# A nanobody against a recombinase catalytic domain

The target is the resolvase/invertase-type recombinase catalytic domain-containing protein from Eubacteriales.

Target sequence: MKNSIKQQGNRVWIYCRVDCLDDMALKFQQEQMAEYARKQGWEVIGITAEQESGLDFNRKGLKEIMEAVKAERVDIVLAKSVCRIGRDVYKTMECVEWMNRYGVKLISADNGEVDFKPANDIIGFMMTV

Starting nanobody, numbered sequentially like the target: EVQLVESGGGLVQPGGSLRLSCTTSTSISSLDSMGWYRQAPGKQRELVASISSDGSTKYADSMKGRFTISRDNARNTVFLEMNNLTTEDTAVYYCNAQERRSPTVLLYYWGQGTQVTVSS

Computed backbone of the complex, before any changes:
């Protein structure tokens, strides 16, 4: 039973980001997300934590998440909020759609599962976030 | 990839003692920390004890004085000595290890868990 639960859709990679040099804020975000995952019964398999701008979609931590997703060992990417992924709605949507193609969900602890509507509904995303 | 194997669980009477073991497939001196978590039915998983690479330890408040974490680097094994057990200690106990892959990435590894049951 327990092995099946750990192997079926519950492997989580935590992503944490702050814009400024603040090790305590970043550490607190990591602790919050680990506690959230624990409450869900999810198995954390890694944490990426960085101090970078949410406008830089070429940042090292985001690339590391992409590599983890490609390796197909991740079921969920967990962040405190959608803006941890980025502060550009269209680029963030592209990241989430890319994760979904690999069968990976983005879950926001503040807002729940992030689910962009297909194609022509960017306004729909803005209304649901 | 680090593999963790727990052993030492079982049935014990209240007031009894058990020693859990967790053996790693890699040198435990190369890991940032190792520790034990537990999860009772219907409850969330909670930290029991951890030991860092420098030997420093951390215990959940409710376990202080009753539980002791230690390690044997030569055998790549971490132990949890549990004394004065009560029925509230009944849970699955999981070994955890953490490995820093880079300045930004920390990997977590989990064992499959070992059942501890305290009942008369």
């Amino acid at each position: 039973m327990k092995n099946s639960i750990k192997q079926q859709g519950n492997r989580v990679w935590i992503y944490c980001r702050v814009d400024c040099l603040d090790d305590m804020a970043l550490k607190f975000q990591q602790e919050q997300m680990a506690e959230y995952a624990r409450k869900q019964g999810w198995e954390v398999i890694g944490i990426t934590a960085e101090q970078e701008s949410g406008l830089d979609f070429n940042r090292k931590g985001l690339k590391e998440i992409m590599e983890a997703v490609k390796a197909e060992r991740v079921d969920i990417v967990l962040a405190k909020s959608v803006c941890r992924i980025g502060r550009d709605v269209y680029k963030t949507m592209e990241c989430v759609e890319w994760m979904n193609r690999y069968g990976v969900k983005l879950i926001s602890a503040d807002n729940g599962e992030v689910d962009f509507k297909p194609a022509n509904d960017i306004i729909g995303f803005m209304m649901t976030v | 990839e680090v593999q963790l194997v727990e052993s030492g669980g079982g049935l014990v009477q209240p007031g009894g003692s058990l020693r859990l073991s967790c053996t790693t497939s890699t040198s435990i001196s190369s890991l940032d920390s190792m520790g034990w978590y537990r999860q009772a039915p219907g409850k969330q998983r909670e930290l029991v004890a951890s030991i860092s690479s420098d030997g420093s330890t951390k215990y959940a408040d409710s376990m202080k004085g009753r539980f002791t974490i230690s390690r044997d680097n030569a055998r790549n094994t971490v132990f949890l000595e549990m004394n004065n057990l009560t029925t509230e200690d009944t849970a699955v106990y999981y070994c955890n290890a953490q490995e820093r892959r880079s300045p930004t990435v920390l990997l977590y590894y989990w064992g499959q868990g070992t059942q501890v049951t305290v009942s008369s």

Structures and binding effects alike are computed here, not measured, so every "better" or "worse" below is a prediction.

## S102Y

Take Ser102, in the binder's CDR3 loop, and make it Tyr. In which direction does binding to the target move?

Binding is predicted to deteriorate, plainly though not drastically. In the starting design, our first reference, Ser102 makes only marginal contact with the target's Glu64, a helix residue. For Tyr102 the model finds no placement it can trust, so no new contact can be read. One plausible reason is size: Tyr is far bulkier than Ser, and the space near Glu64 may not take it. The reference stays as it was.

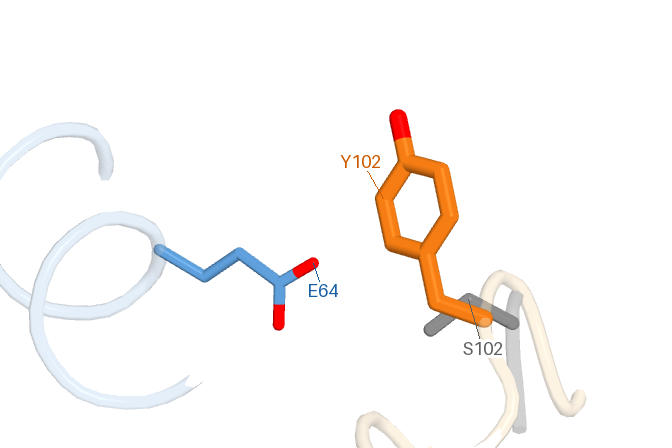
Close-up of S102Y near the target's Glu64, with the old side chain in gray, the new one in orange and the target in blue. Here and below, any dashes link polar atoms that lie close in one sampled model; the text counts only contacts that most of the models share.

## V105I/L106F

Now two neighbors in the middle of CDR3 change together: Val105 to Ile and Leu106 to Phe. What affinity change should we expect?

A large decrease, according to the prediction. In the reference, Val105 rests against the target's Trp13 and Glu64, while Leu106 pairs backbone to backbone with Ile47, on a target strand. The candidate has no reliable modelled placement for either new residue. Both side chains grow, so crowding is a reasonable suspicion, but the pair can't tell us which mutation does the harm. The starting design remains the reference.

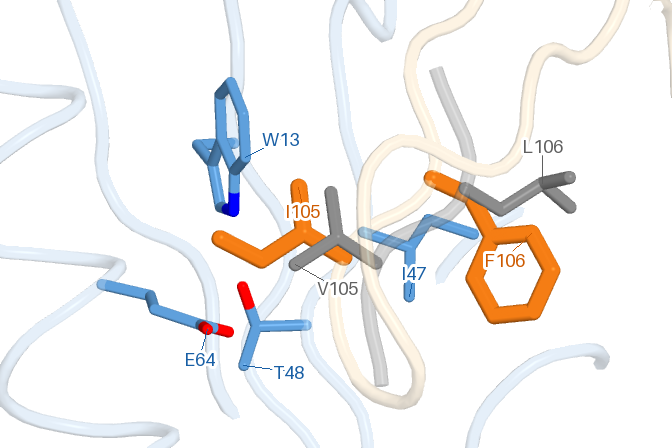
Close-up of V105I/L106F, with target residues Trp13, Ile47, Thr48 and Glu64.

## V105W/L106M

Suppose the same two positions change differently, Val105 to Trp and Leu106 to Met. Is binding compromised?

Yes, and severely, by the prediction. The contacts at stake are the same: Val105 against Trp13 and Glu64, and the backbone pairing of residue 106 with Ile47. Once more the model can't place the new residues dependably. Trp is much larger than Val, which may be too much for this spot, though Met106 arrives with it and can't be cleared on this evidence. The reference is unchanged.

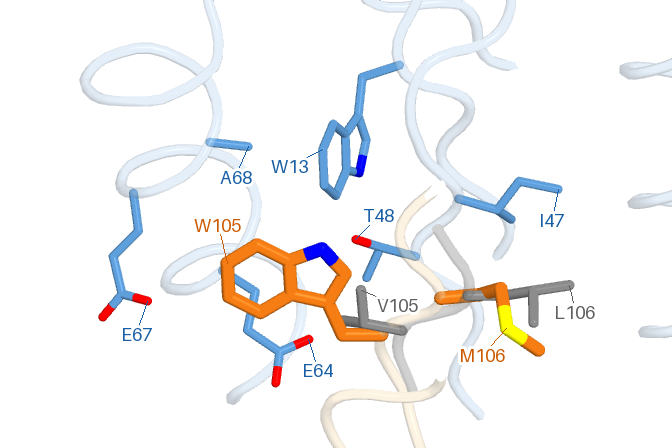
Close-up of V105W/L106M, with target residues Trp13, Ile47, Thr48, Glu64, Glu67 and Ala68.

## T104N/L107Y

How would you rate a candidate in which Thr104 becomes Asn and Leu107 becomes Tyr, both in CDR3?

Neutral, most likely: predicted binding is about the same. Thr104 pairs through its backbone with the target's Ala49 and also hydrogen-bonds to Glu64. Asn104 keeps the first contact and loses the second. Leu107 lies against Trp13; Tyr107 does too, and reaches Glu72 as well. Perhaps the added aromatic contact makes up for the lost hydrogen bond, but that is only an inference. With no gain, neither mutation is carried forward.

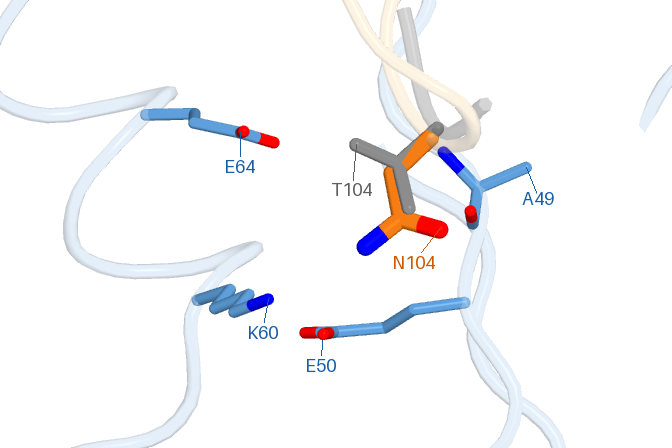
Close-up of T104N, with target residues Ala49, Glu50, Lys60 and Glu64.

## T104N/L107V

Keep Asn at 104, but put Val rather than Tyr at 107. Which way does binding go from the same reference?

It improves, the prediction says. Asn104 again holds the backbone pairing with Ala49 without the hydrogen bond to Glu64. Val107 merely grazes Trp13, Ile45 and Gly46, a lighter touch than Leu107 had. Elsewhere, the side chain of the binder's framework residue Gln44 gains a hydrogen bond to the backbone of the target's Lys39. The local contacts don't explain the gain. Still, the two candidates share T104N, so the comparison favors Val over Tyr at 107 in this setting. Both mutations are carried forward, and this design becomes the reference.

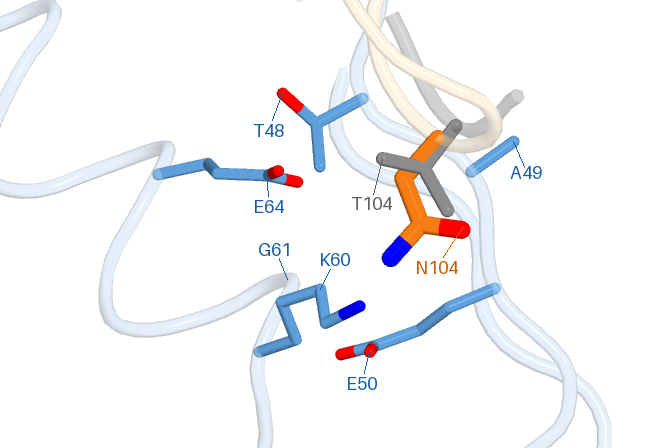
Close-up of T104N, with target residues Thr48, Ala49, Glu50, Lys60, Gly61 and Glu64.

## Y108I

Tyr108 sits near the end of CDR3. If it alone becomes Ile, what happens to the expected affinity?

An increase is expected, and a plain one. Tyr108 lies on Val44, Ile45 and Ile47 of the target and pairs by backbone with Ile45. Ile108 does exactly the same, while Gln44 loses its contacts with Lys39. So the contact list doesn't account for the improvement. An inference from side-chain character is available: the neighbors here are aliphatic, and Ile may match them better than Tyr, with its polar hydroxyl. Ile108 joins Asn104 and Val107 in the new reference.

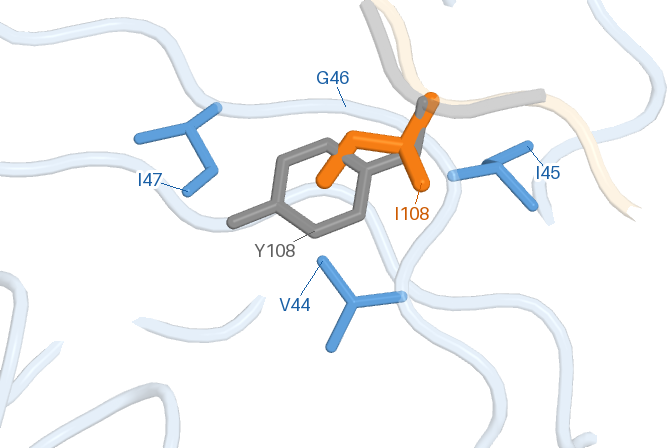
Close-up of Y108I, with target residues Val44, Ile45, Gly46 and Ile47.

## V105I/I108Y

Next, Val105 becomes Ile while Ile108 goes back to Tyr. Does that compromise binding?

Yes, by a large margin in the prediction. Curiously, both positions keep their own contacts: residue 105 with Trp13 and Glu64, residue 108 with Val44, Ile45 and Ile47, plus the backbone pairing. The losses lie around them. Gln44 no longer hydrogen-bonds to Arg38, Arg45 gives up its salt bridge with Glu43, and Ser102 its hydrogen bond to Glu64; Gln44 does regain contact with Lys39. Fewer polar contacts may weaken the interface, but the blame can't be divided between the two mutations. The reference keeps Val105 and Ile108.

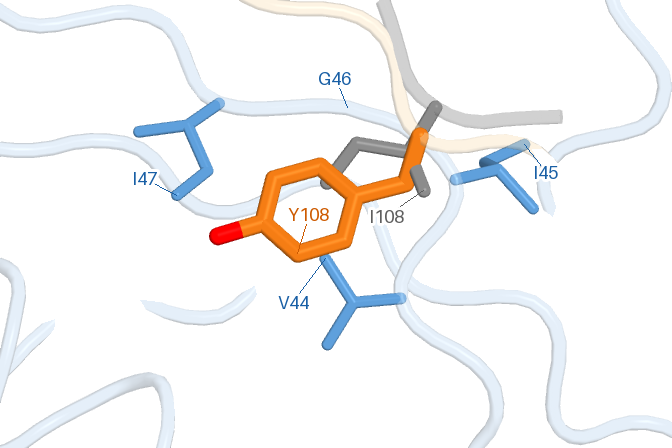
Close-up of I108Y, with target residues Val44, Ile45, Gly46 and Ile47.

## L106P

What rating does Pro deserve in place of Leu106, the residue whose backbone pairs with the target's Ile47?

Harmful, most likely, and strongly so. The model has no dependable placement for Pro106, so the fate of that pairing can't be read directly. The chemistry offers a likely reason, though. Proline's side chain closes back onto its own backbone nitrogen, which leaves no hydrogen there and restricts the chain, making it a poor choice where backbone pairing matters. Leu106 stays in the reference.

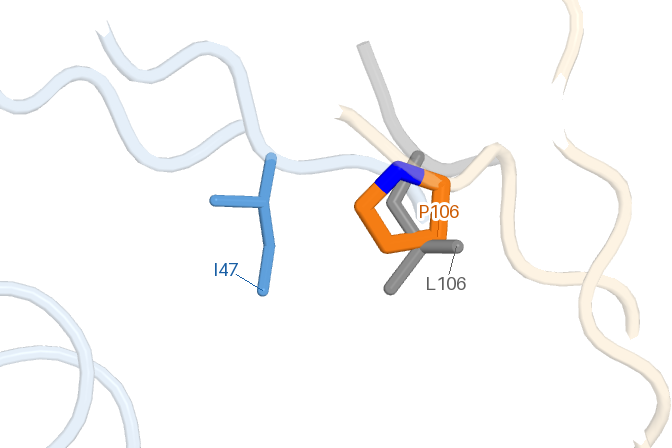
Close-up of L106P, laid onto the earlier design's pose, with target residue Ile47.

## V105T/L106M

Here Val105 becomes Thr and Leu106 becomes Met. In which direction does binding change?

It improves, again by prediction. Val105 touches Trp13 and Glu64. Thr105 still lies against Trp13 and now hydrogen-bonds to both Thr48 and Glu64. Met106 preserves the backbone pairing with Ile47, and the binder's Val107 settles against Trp13. Thr is close to Val in size but carries a hydroxyl, which plausibly suits a place bordered by polar groups as well as an aromatic ring. The share owed to Met106 remains unknown. Both mutations enter the reference, beside Asn104, Val107 and Ile108.

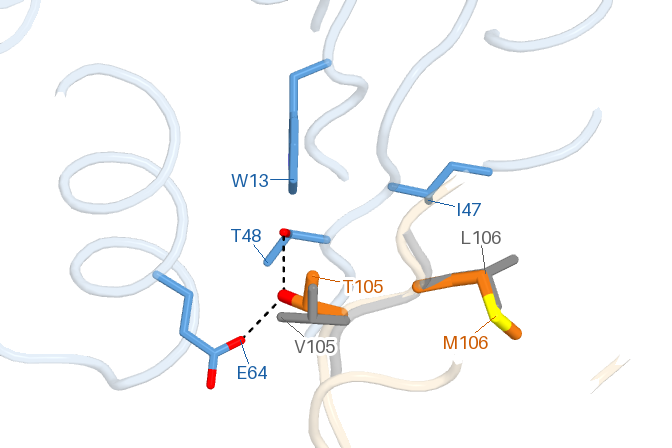
Close-up of V105T/L106M, with target residues Trp13, Ile47, Thr48 and Glu64.

## T105N

Let Thr105 become another polar residue, Asn. What change in affinity do you expect?

A large decrease is what the prediction gives. Thr105 combines contact with Trp13 and hydrogen bonds to Thr48 and Glu64, whereas Asn105 gets no trustworthy placement at all. Polarity alone seems not to be enough. Asn lacks the methyl group of Thr, and that may cost it a good fit beside Trp13. Since this is a single mutation, the loss belongs to position 105. Thr105 stays.

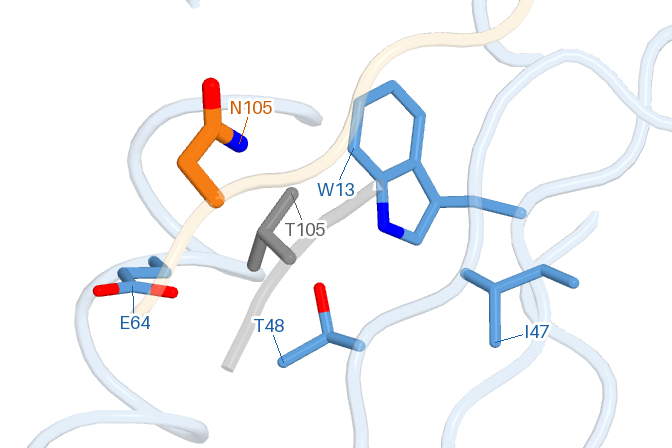
Close-up of T105N, laid onto the earlier design's pose, with target residues Trp13, Ile47, Thr48 and Glu64.

## N104T/T105I

Asn104 returns to Thr, and Thr105 becomes Ile. Is binding compromised by the pair?

It is, plainly, in the prediction. Thr104 looks well placed: it keeps the backbone pairing with Ala49, touches Ala49 and Glu50, and hydrogen-bonds to Glu64. Ile105, however, contacts only Glu64, without Trp13 or the hydrogen bonds to Thr48 and Glu64. Ser102's hydrogen bond to Glu64 and Val107's contact with Trp13 vanish too. Ile has no hydroxyl, so the lost hydrogen bonds at 105 are a likely part of the cost, though two mutations are in play. The reference stands.

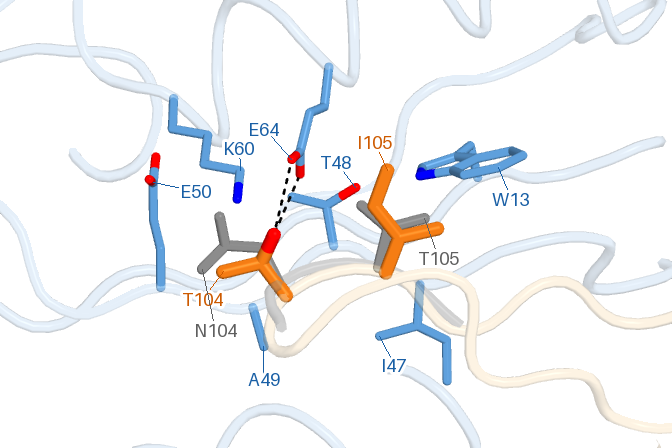
Close-up of N104T/T105I, with target residues Trp13, Ile47, Thr48, Ala49, Glu50, Lys60 and Glu64.

## N104Q

Asn104 becomes Gln, the same amide on a longer side chain. How does this mutation rate?

Neutral, most likely. The backbone pairing with Ala49 persists, and the longer side chain now lies against Lys60 and Gly61 on a target helix. Those extra contacts bring no predicted benefit. Perhaps the backbone pairing, which both residues make, matters more here than the side chain's reach. Asn104 remains in the reference.

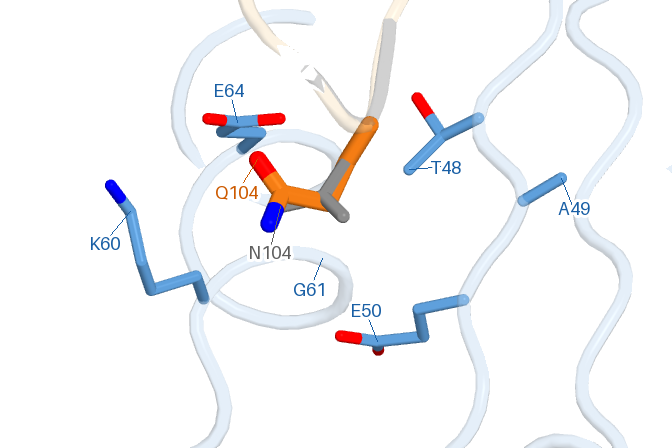
Close-up of N104Q, with target residues Thr48, Ala49, Glu50, Lys60, Gly61 and Glu64.

## T105I

What if Thr105 becomes Ile with nothing else altered? Which way does binding move?

Sharply downward, the prediction says. Ile105 touches Glu64 but misses Trp13 and makes neither of Thr105's hydrogen bonds. The surrounding losses also recur: Ser102 from Glu64, Val107 from Trp13. With one mutation the cause is isolated to this position, and the likeliest reason is that Ile is larger than Thr and has no hydroxyl to offer. Thr105 holds its place.

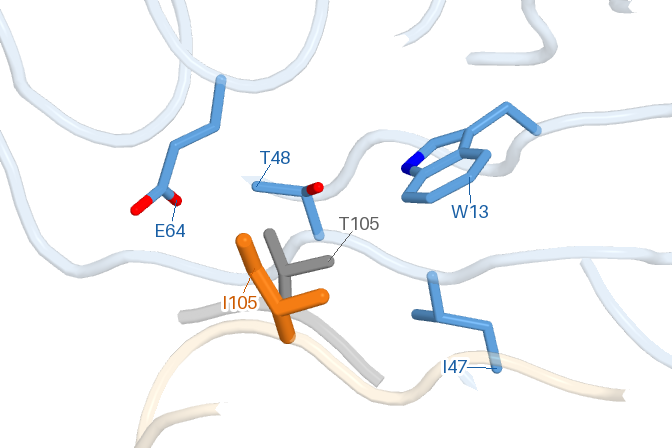
Close-up of T105I, with target residues Trp13, Ile47, Thr48 and Glu64.

## R101A/I108L

Two CDR3 positions change at once: Arg101 to Ala and Ile108 to Leu. What is the expected effect on affinity?

None to speak of. Arg101 forms a salt bridge with the target's Glu72, and Ala101, uncharged and short, makes no steady contact. Leu108 keeps the backbone pairing with Ile45 and the contacts with Val44, Ile45 and Ile47, adding Gly46. The salt bridge may therefore contribute little, or Leu108 may offset its loss; this candidate can't separate the two. Neither mutation is adopted.

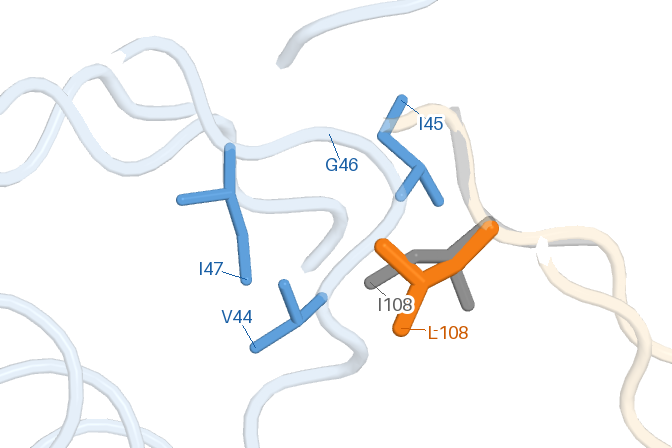
Close-up of I108L, with target residues Val44, Ile45, Gly46 and Ile47.

## N104S/I108N

Asn104 becomes Ser while Ile108 becomes Asn. Does this compromise the binder?

Yes, binding is predicted to be plainly worse. Ser104 retains the backbone pairing with Ala49. Asn108 retains its own with Ile45 and gains a side-chain hydrogen bond to the backbone of Val44, but its packing shrinks to Ile45 alone. A polar side chain among aliphatic neighbors is a plausible weakness, though Ser104 may share the fault. The reference doesn't move.

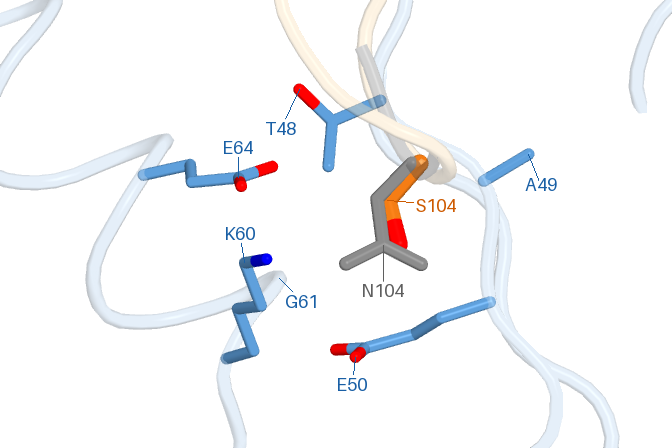
Close-up of N104S, with target residues Thr48, Ala49, Glu50, Lys60, Gly61 and Glu64.

## S102N/T105H

Ser102 becomes Asn and Thr105 becomes His. How would you rate this candidate?

Harmful, most likely, and by a large margin. Yet the contacts look healthy. Asn102 keeps the hydrogen bond to Glu64; His105 keeps those to Thr48 and Glu64, touches Trp13 and adds contact with Glu64; Asn104 even gains contact with Ala49. Nothing in that list explains the drop, and the pair doesn't show which mutation causes it. Ser102 and Thr105 both stay.

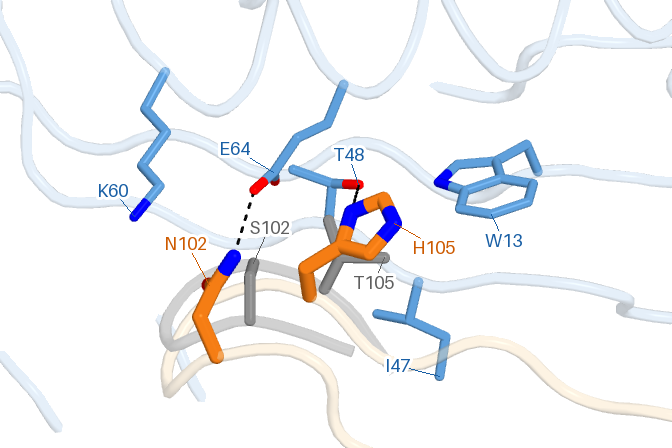
Close-up of S102N/T105H, with target residues Trp13, Ile47, Thr48, Lys60 and Glu64.

## T105S

Finally for position 105, Thr becomes Ser, which keeps the hydroxyl and drops the methyl. In which direction does binding go?

Down, and far down, by the prediction. Ser105 still hydrogen-bonds to Thr48 and Glu64, but its contact with Trp13 is gone. Because the two side chains differ only by that methyl, its loss beside the aromatic ring is the natural suspect. The reference survives unchanged.

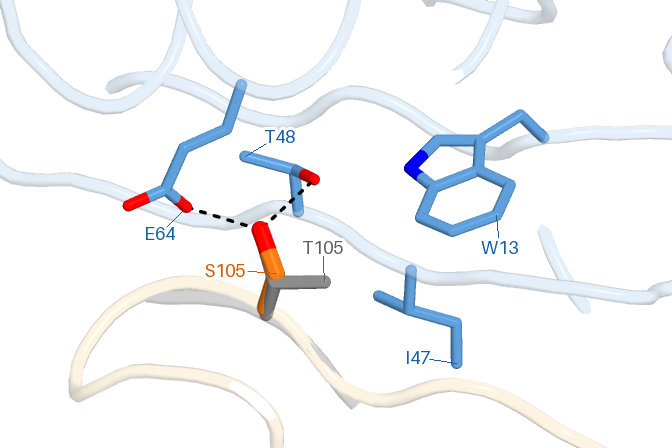
Close-up of T105S, with target residues Trp13, Ile47, Thr48 and Glu64.

## The best design

The best design is thus the reference that carries T104N/V105T/L106M/L107V/Y108I, with predicted binding far better than that of the starting nanobody.

Best design: EVQLVESGGGLVQPGGSLRLSCTTSTSISSLDSMGWYRQAPGKQRELVASISSDGSTKYADSMKGRFTISRDNARNTVFLEMNNLTTEDTAVYYCNAQERRSPNTMVIYWGQGTQVTVSS

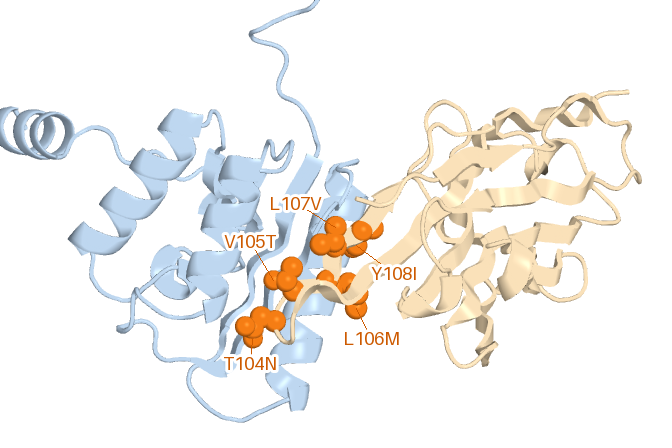
The whole final complex, with the target in pale blue, the binder in pale orange and the side chains that differ from the start as orange spheres.

## What this target wants from a binder

The predictions favor a CDR3 that runs along the target's strand, with residues 104, 106 and 108 pairing by backbone with Ala49, Ile47 and Ile45.

Position 105 is the most demanding. It favors Thr, which offers a methyl to Trp13 and a hydroxyl near Thr48 and Glu64. Ile, Asn and Ser each fail there as single mutations; Trp and His fail too, but only in company. Thr itself arrived with Met106, so the credit for that gain is shared.

At 106, protect the backbone pairing and avoid Pro. Leu and Met both serve, while Phe was seen only in a failing pair. At 108, choose an aliphatic side chain for Val44, Ile45 and Ile47: Ile alone beats Tyr, Leu appears tolerated, and Asn is doubtful. At 107, Val is preferred to Tyr when Asn sits at 104. Position 104 takes Asn or Gln equally well, while Ser and Thr there remain unresolved.

Keep Ser at 102, close to Glu64, and avoid Tyr. Arg101's salt bridge with Glu72 may be dispensable. The framework residues Gln44, Arg45 and Trp110 meet the target around Arg38, Lys39, Glu43 and Val44; no mutation tests them, so leaving them alone is the cautious choice.